The binder covered a largely helical surface of an HTH arsR-type domain-containing protein from Desulfurococcaceae. Most of that surface belonged to the target's C-terminal helix, where leucines and valine lay among charged side chains, and the rest came mainly from a lysine-rich helix near the N-terminus.

Target sequence: MSRREIDDVLLSKARVKILKKLLSKGEMNISQIIDETRLNYNTVVKHLEYLTNAGLVEELRLGRARVFRPNWLNPKVRVLEALLNELSLLEEGV

The starting design was a three-helix minibinder of 84 residues: GAEEIRRRVAGVYRRLLRQLKEVAKNNSQAEMDELTDIMSLLVDDFLDEVERQAGSAARRAYLRLIHRLMKEAVAGMKEALRQL

Computed backbone of the complex, before any changes:
């Protein structure tokens, strides 16, 4: 694999980890996302920006806190949630 | 067992196909390709966990089943788009 391909794979896995946590936990701030994914601050912010720009995640300002949640009104998010829920149930059977 | 897994996977297929048809009505092919890429990454993450818990043979069995269903879901979505 080229260096670019390796970087793309690692970034994609990080993005999926963040998305999975948000879909399962709902609302999370950046500190919670770091703790749950073990990703660094810059990686988390980069992928939250991507997910927000793609319309899959939305940012809420709650006082001084930056809070993120799945954009539940986006049908694409509901497809991803449905898939994740079914995969989680299959995993329980493993 | 195996029959319960088949039943659950079949249910996932039907639900996903229905939802993908609805999403496709309001999204470009490029947007749908992005969505299916993310779905594939979620499946890969699940398969990594299956391998960790139950080994390579289990991973391969789940991969074959899920890969076929993902391909059928994508094909159904593309067919629905052609009929619009």
């Amino acid at each position: 694999m080229s260096r670019r391909e390796i970087d793309d794979v690692l970034l994609s896995k990080a993005r999926v980890k963040i998305l999975k946590k948000l879909l399962s936990k709902g609302e999370m701030n950046i500190s919670q996302i770091i703790d749950e994914t073990r990703l660094n601050y810059n990686t988390v912010v980069k992928h939250l920006e991507y997910l927000t720009n793609a319309g899959l995640v939305e940012e809420l300002r709650l006082g001084r806190a930056r809070v993120f949640r799945p954009n539940w009104l986006n049908p694409k998010v509901r497809v991803l949630e449905a898939l994740l829920n079914e995969l989680s149930l299959l995993e329980e059977g493993v | 067992g195996a029959e319960e897994i088949r039943r659950r996977v079949a249910g996932v297929y039907r639900r996903l196909l229905r939802q993908l048809k609805e999403v496709a009505k309001n999204n470009s092919q490029a947007e749908m390709d992005e969505l299916t890429d993310i779905m594939s990454l979620l499946v890969d993450d699940f398969l990594d966990e299956v391998e960790r818990q139950a080994g390579s043979a289990a991973r391969r069995a789940y991969l074959r089943l899920i890969h076929r269903l993902m391909k059928e879901a994508v094909a159904g979505m593309k067919e629905a788009l052609r009929q619009l």

Every structure and every effect on binding described here was computed, not measured. Each trial made one replacement in the parent, meaning the best design up to that point, and was compared with it.

## Trial 1: I5V

Replacing I5 with valine left predicted affinity about the same. Neither side chain, near the start of the binder's first helix, touched the target consistently, so there was probably little to lose. The starting design remained the parent.

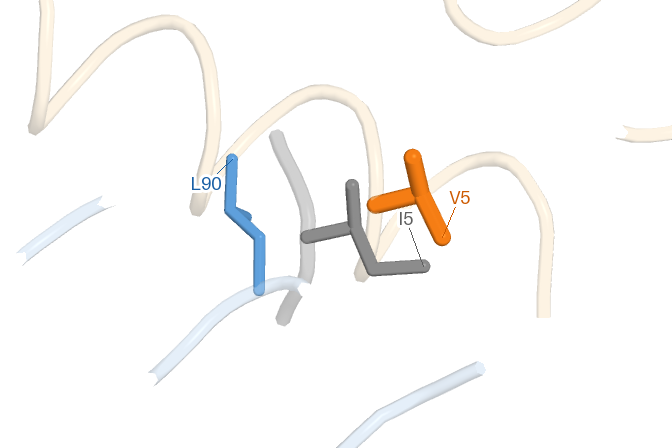
I5V near target L90, with the old side chain in gray, the new one in orange and target residues in blue. Only one of the repeated predictions is pictured each time, with dashes for its possible hydrogen bonds; only those that persist from model to model count as bonds in the text.

## Trial 2: E49D

Predicted affinity hardly moved with E49D, in the second helix. The glutamate had rested against target E91, despite their matching charges. The shorter aspartate formed a salt bridge with target K20 but stayed close to E91, and it was not kept.

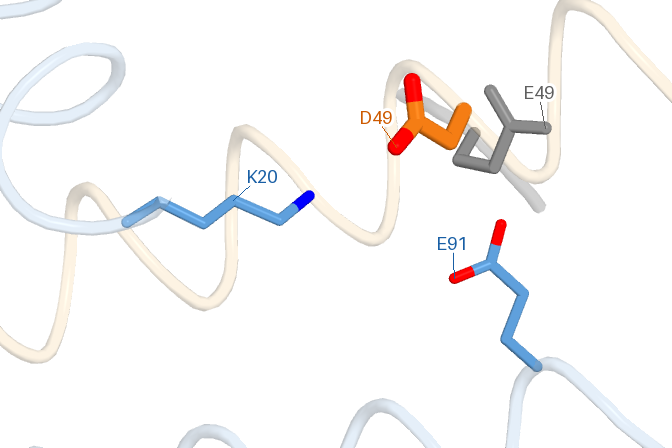
E49D with target K20 and E91.

## Trial 3: Q19M

Q19M, in the first helix, gave higher predicted affinity. Glutamine had only grazed target R78, V79 and A82, whereas methionine settled against R78 and V79. A flexible, nonpolar side chain probably suited the valine and the hydrocarbon stem of the arginine better than an amide did. The gain came despite lost contacts elsewhere, including the salt bridge from binder R15 to target E86. This design became the parent.

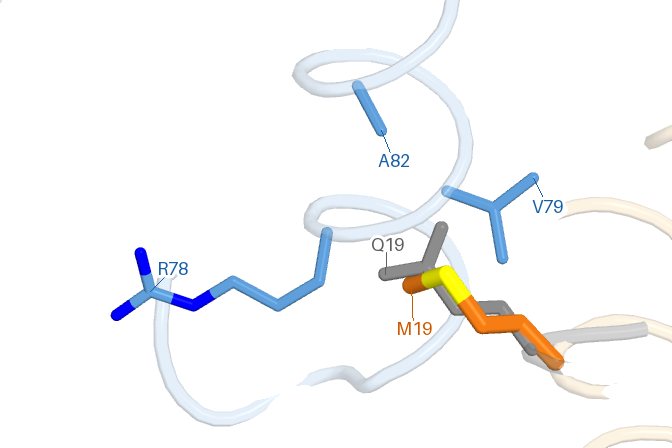
Q19M with target R78, V79 and A82.

## Trial 4: F46Y

With F46Y, predicted affinity was lower. Phenylalanine in the second helix had lain against target L87, L90 and E91, and tyrosine held L87 and E91 but lost L90. The added hydroxyl may have been awkward beside the leucines. New contacts elsewhere did not compensate, and F46 stayed.

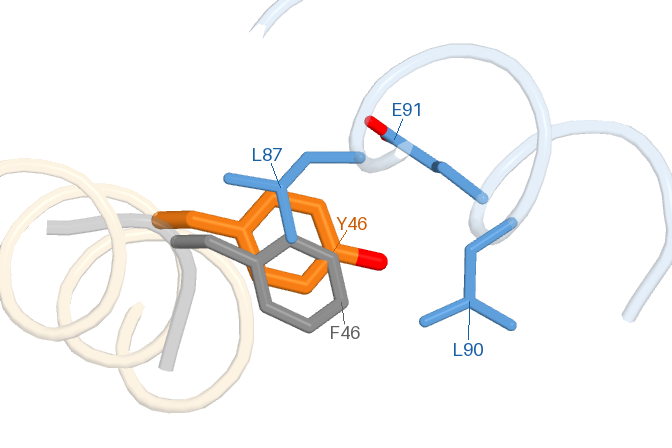
F46Y with target L87, L90 and E91.

## Trial 5: L35G

Predicted affinity was much lower for L35G. Leucine, early in the second helix, had packed against target K76 and L80, and without it the binder could not be placed reliably. Glycine removes that nonpolar surface and also tends to destabilize helices, so either effect could have contributed.

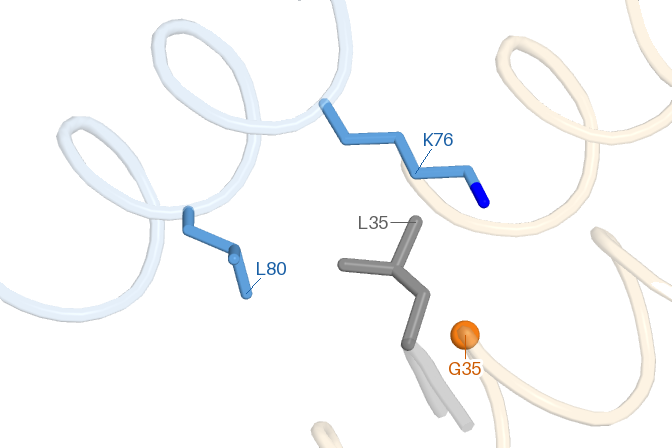
L35G with target K76 and L80.

## Trial 6: L41A

Trimming L41 to alanine made little difference to predicted affinity. This second-helix leucine had rested on target S12 and V16, which alanine only brushed. That contact appeared dispensable, but with nothing gained, the parent stood.

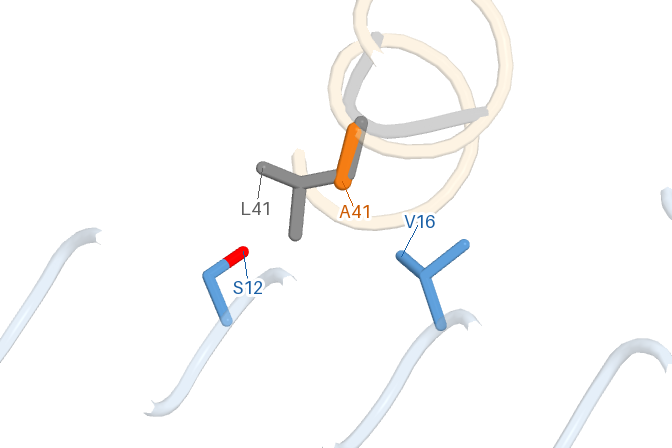
L41A with target S12 and V16.

## Trial 7: E34A

E34A led to far lower predicted affinity. The glutamate, early in the second helix, had hydrogen-bonded to target Y50, while alanine scarcely reached Y50 or A54. The binder shifted, and its M19, L20 and V23 lost contacts with target R78, V79 and P75, respectively. The hydrogen bond probably helped hold this end of the binder in place, and E34 was retained.

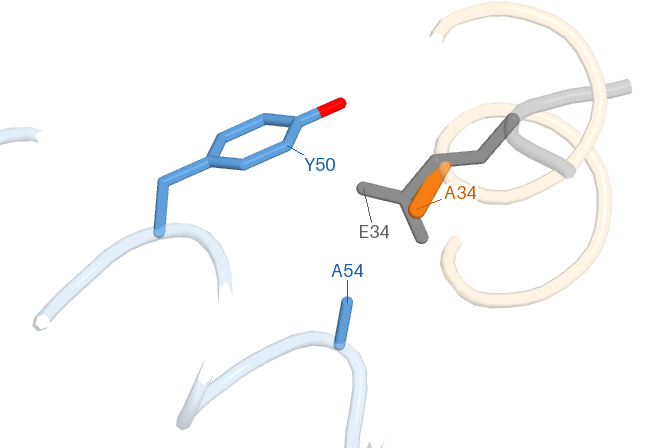
E34A with target Y50 and A54.

## Trial 8: L42M

Predicted affinity was essentially unchanged by L42M, in the middle of the second helix. Leucine had touched target K20 and L83, and methionine lay against L80, L83 and L84. One medium-sized nonpolar side chain seemed able to stand in for another, and the parent kept its leucine.

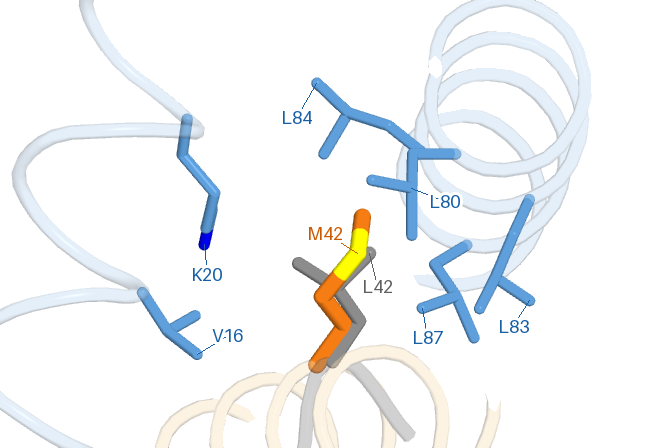
L42M with target V16, K20, L80, L83, L84 and L87.

## Trial 9: F46I

Isoleucine in place of F46 made predicted affinity much lower. Of phenylalanine's partners on the target, it retained L87 but lost L90 and E91. Isoleucine is just as nonpolar, so the likelier problem was shape: it branches close to the backbone and reaches less far.

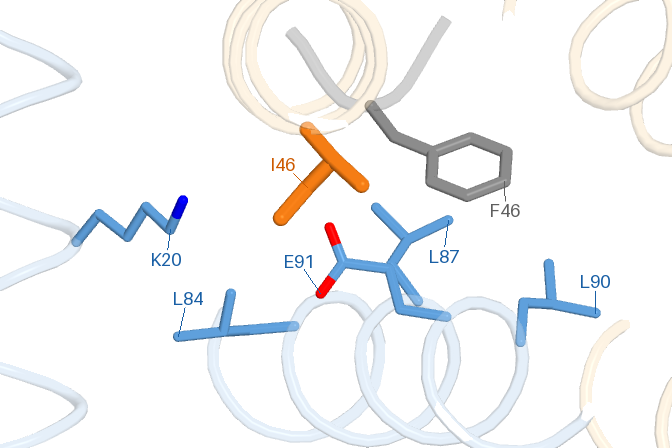
F46I with target K20, L84, L87, L90 and E91.

## Trial 10: F46L

F46L left predicted affinity level with the parent's. Leucine, which branches one carbon farther out than isoleucine, preserved the contacts with target L87, L90 and E91. Taken with the tyrosine and isoleucine results, this suggested that spanning the patch mattered more than having an aromatic ring. The replacement was not carried forward.

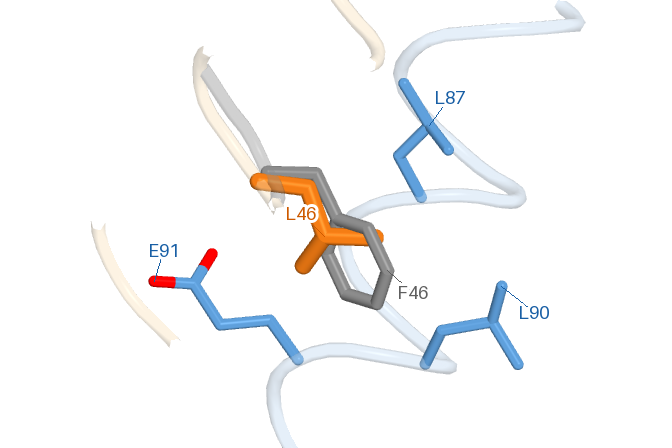
F46L with target L87, L90 and E91.

## Trial 11: V9N

There was no clear change in predicted affinity with V9N. Valine in the first helix had packed against target L90, whereas asparagine made only glancing contact with E86 and L90. The position seemed peripheral enough to accept a polar group, though V9 stayed.

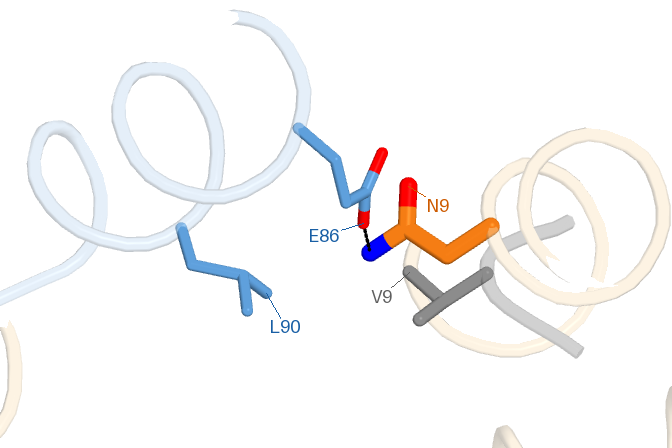
V9N with target E86 and L90.

## Trial 12: E49N

E49N also left predicted affinity about where it was. The neutral amide replaced the like-charge pairing with a hydrogen bond to target E91, and binder Q53 bonded to E91 too. The chemistry looked more favorable, and the contacts did not explain why it brought no gain. The parent was unchanged.

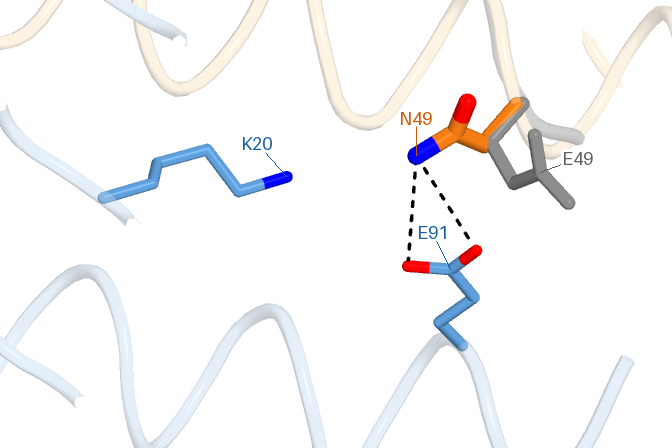
E49N with target K20 and E91.

## Trial 13: L42E

Predicted affinity was far lower after L42E. The contacts of leucine with target K20 and L83 gave way to a model with no dependable binding position. Although K20 offered a positive charge, a carboxylate among the target's leucines would probably be costly to pull out of water.

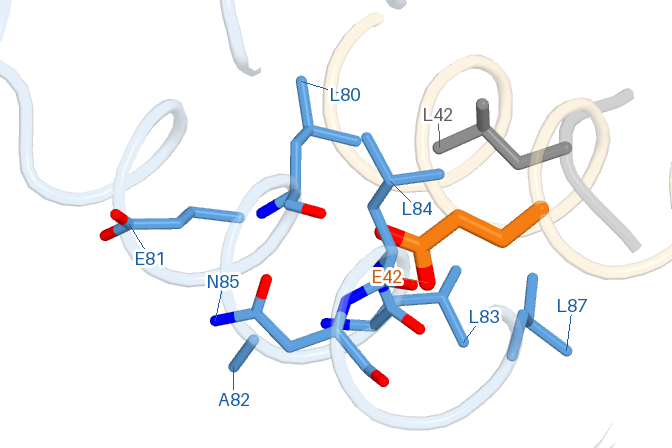
L42E, overlaid on the parent's pose, with target residues including L80, L83, L84 and L87.

## Trial 14: L35Q

Changing L35 to glutamine resulted in much lower predicted affinity. As with glycine, the binder's placement became uncertain. Glutamine is comfortable in helices, so the two results together pointed to a need for leucine's nonpolar packing against target K76 and L80.

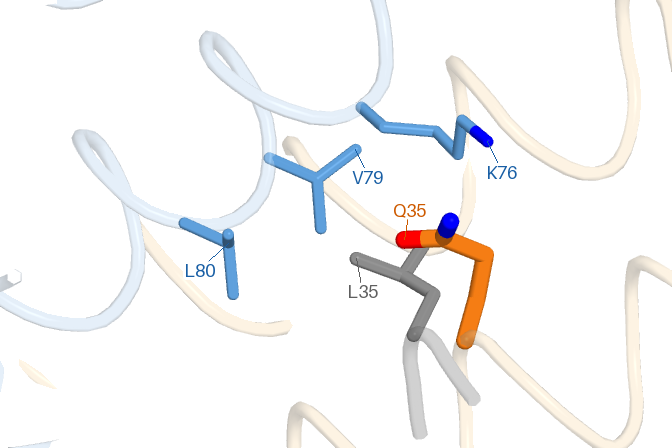
L35Q, overlaid on the parent's pose, with target K76, V79 and L80.

## Trial 15: D45W

For D45W, predicted affinity was far lower than the parent's. The second-helix aspartate had touched target V16 and formed a salt bridge with K20, and the variant yielded no trustworthy arrangement of the complex. Tryptophan removed a charge and added bulk beside a group of lysines, and the trial could not separate those effects.

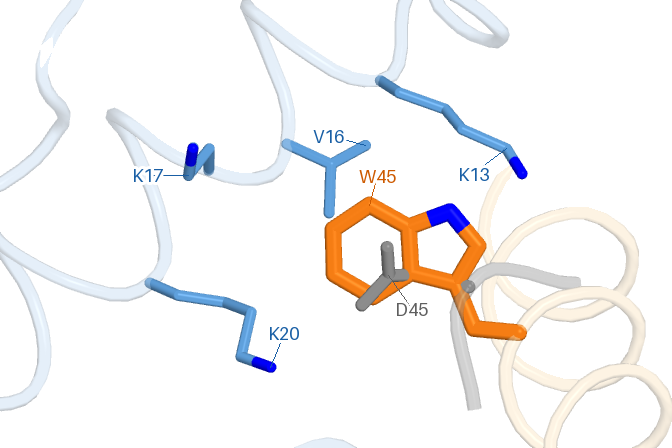
D45W with target K13, V16, K17 and K20.

## Trial 16: Q53R

Q53R, late in the second helix, had little effect on predicted affinity. Arginine kept glutamine's contact with target V94 and added packing and a salt bridge with E91. Ion pairs at the edge of an interface compete with water, which may be why this one added so little. It was not adopted.

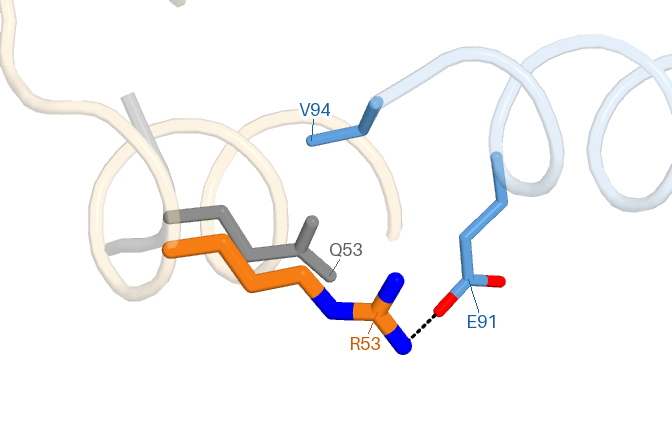
Q53R with target E91 and V94.

## Trial 17: Y62R

Predicted affinity was higher with Y62R, in the third helix. Tyrosine and arginine both packed against target V94, so the direct contact did not explain the gain. Elsewhere, binder I5 reached V94, and R8 and V12 met target L90, while F46 lost L90 and V23 lost K76. Arginine may have let the first helix settle closer, and its charge may have suited the acidic end of the target. This design, which also carried Q19M, became the parent.

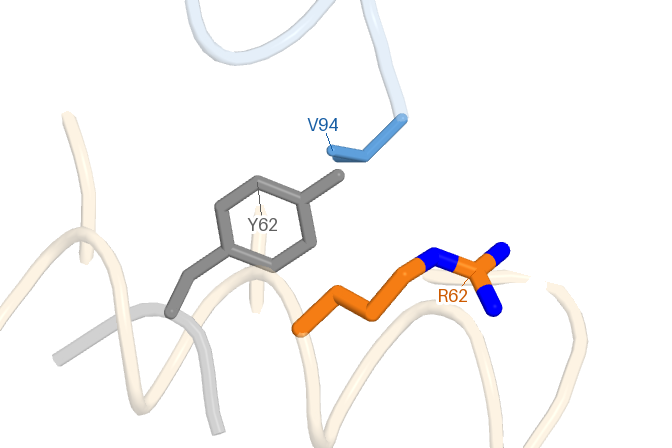
Y62R with target V94, shown with the two binders superimposed.

## Trial 18: L42W

L42W brought much lower predicted affinity. Leucine in the new parent had touched target V16, K20, L80 and L83. Tryptophan lost L83 and reached L19, L23 and L84, while the salt bridges from binder D45 to target K17 and from E49 to K20 disappeared. The large ring touched more of the target but probably crowded its neighbors, and L42 stayed.

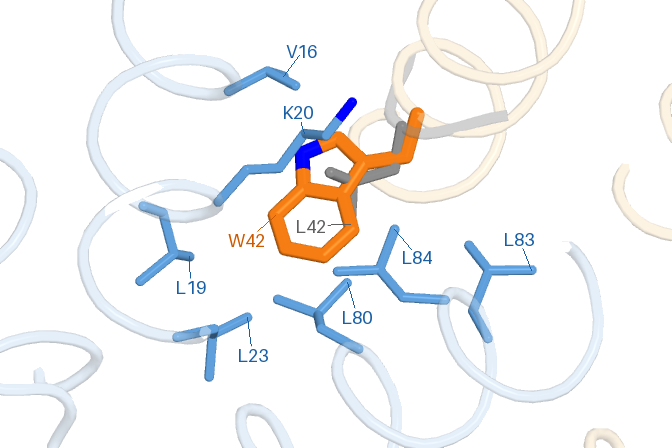
L42W with target V16, L19, K20, L23, L80, L83 and L84.

## What the target wanted from a binder

The best design combined Q19M and Y62R. Its modelled interface was a confident one, and its predicted affinity was far higher than that of the starting design.

Final sequence: GAEEIRRRVAGVYRRLLRMLKEVAKNNSQAEMDELTDIMSLLVDDFLDEVERQAGSAARRARLRLIHRLMKEAVAGMKEALRQL

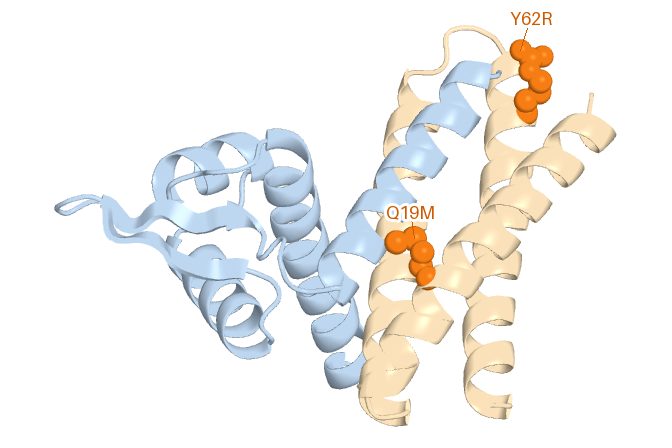
The final complex, with the target in pale blue, the binder in pale orange and the side chains that differ from the start as orange spheres.

The predictions favored well-fitted nonpolar side chains along the target's C-terminal helix. On the binder, that meant leucine at 35 against target K76 and L80, leucine or methionine at 42 beside L83, and phenylalanine or leucine at 46 across L87 and E91. Methionine at 19 extended this packing over target R78 and V79.

Around that core, the predictions favored keeping binder E34 for its hydrogen bond to target Y50, and D45 beside target K17 and K20. Arginine was preferred to tyrosine at 62, possibly for indirect reasons. Binder positions 5, 9, 41, 49 and 53 tolerated the replacements tried, and extra polar contacts from 49 or 53 brought no clear benefit.

The choices to avoid, by these predictions, were glycine or glutamine at 35, glutamate at 42, tryptophan at 42 or 45, isoleucine or tyrosine at 46, and alanine at 34. At the center of this interface, a side chain's size, shape and polarity appeared to matter more than how many target residues it touched.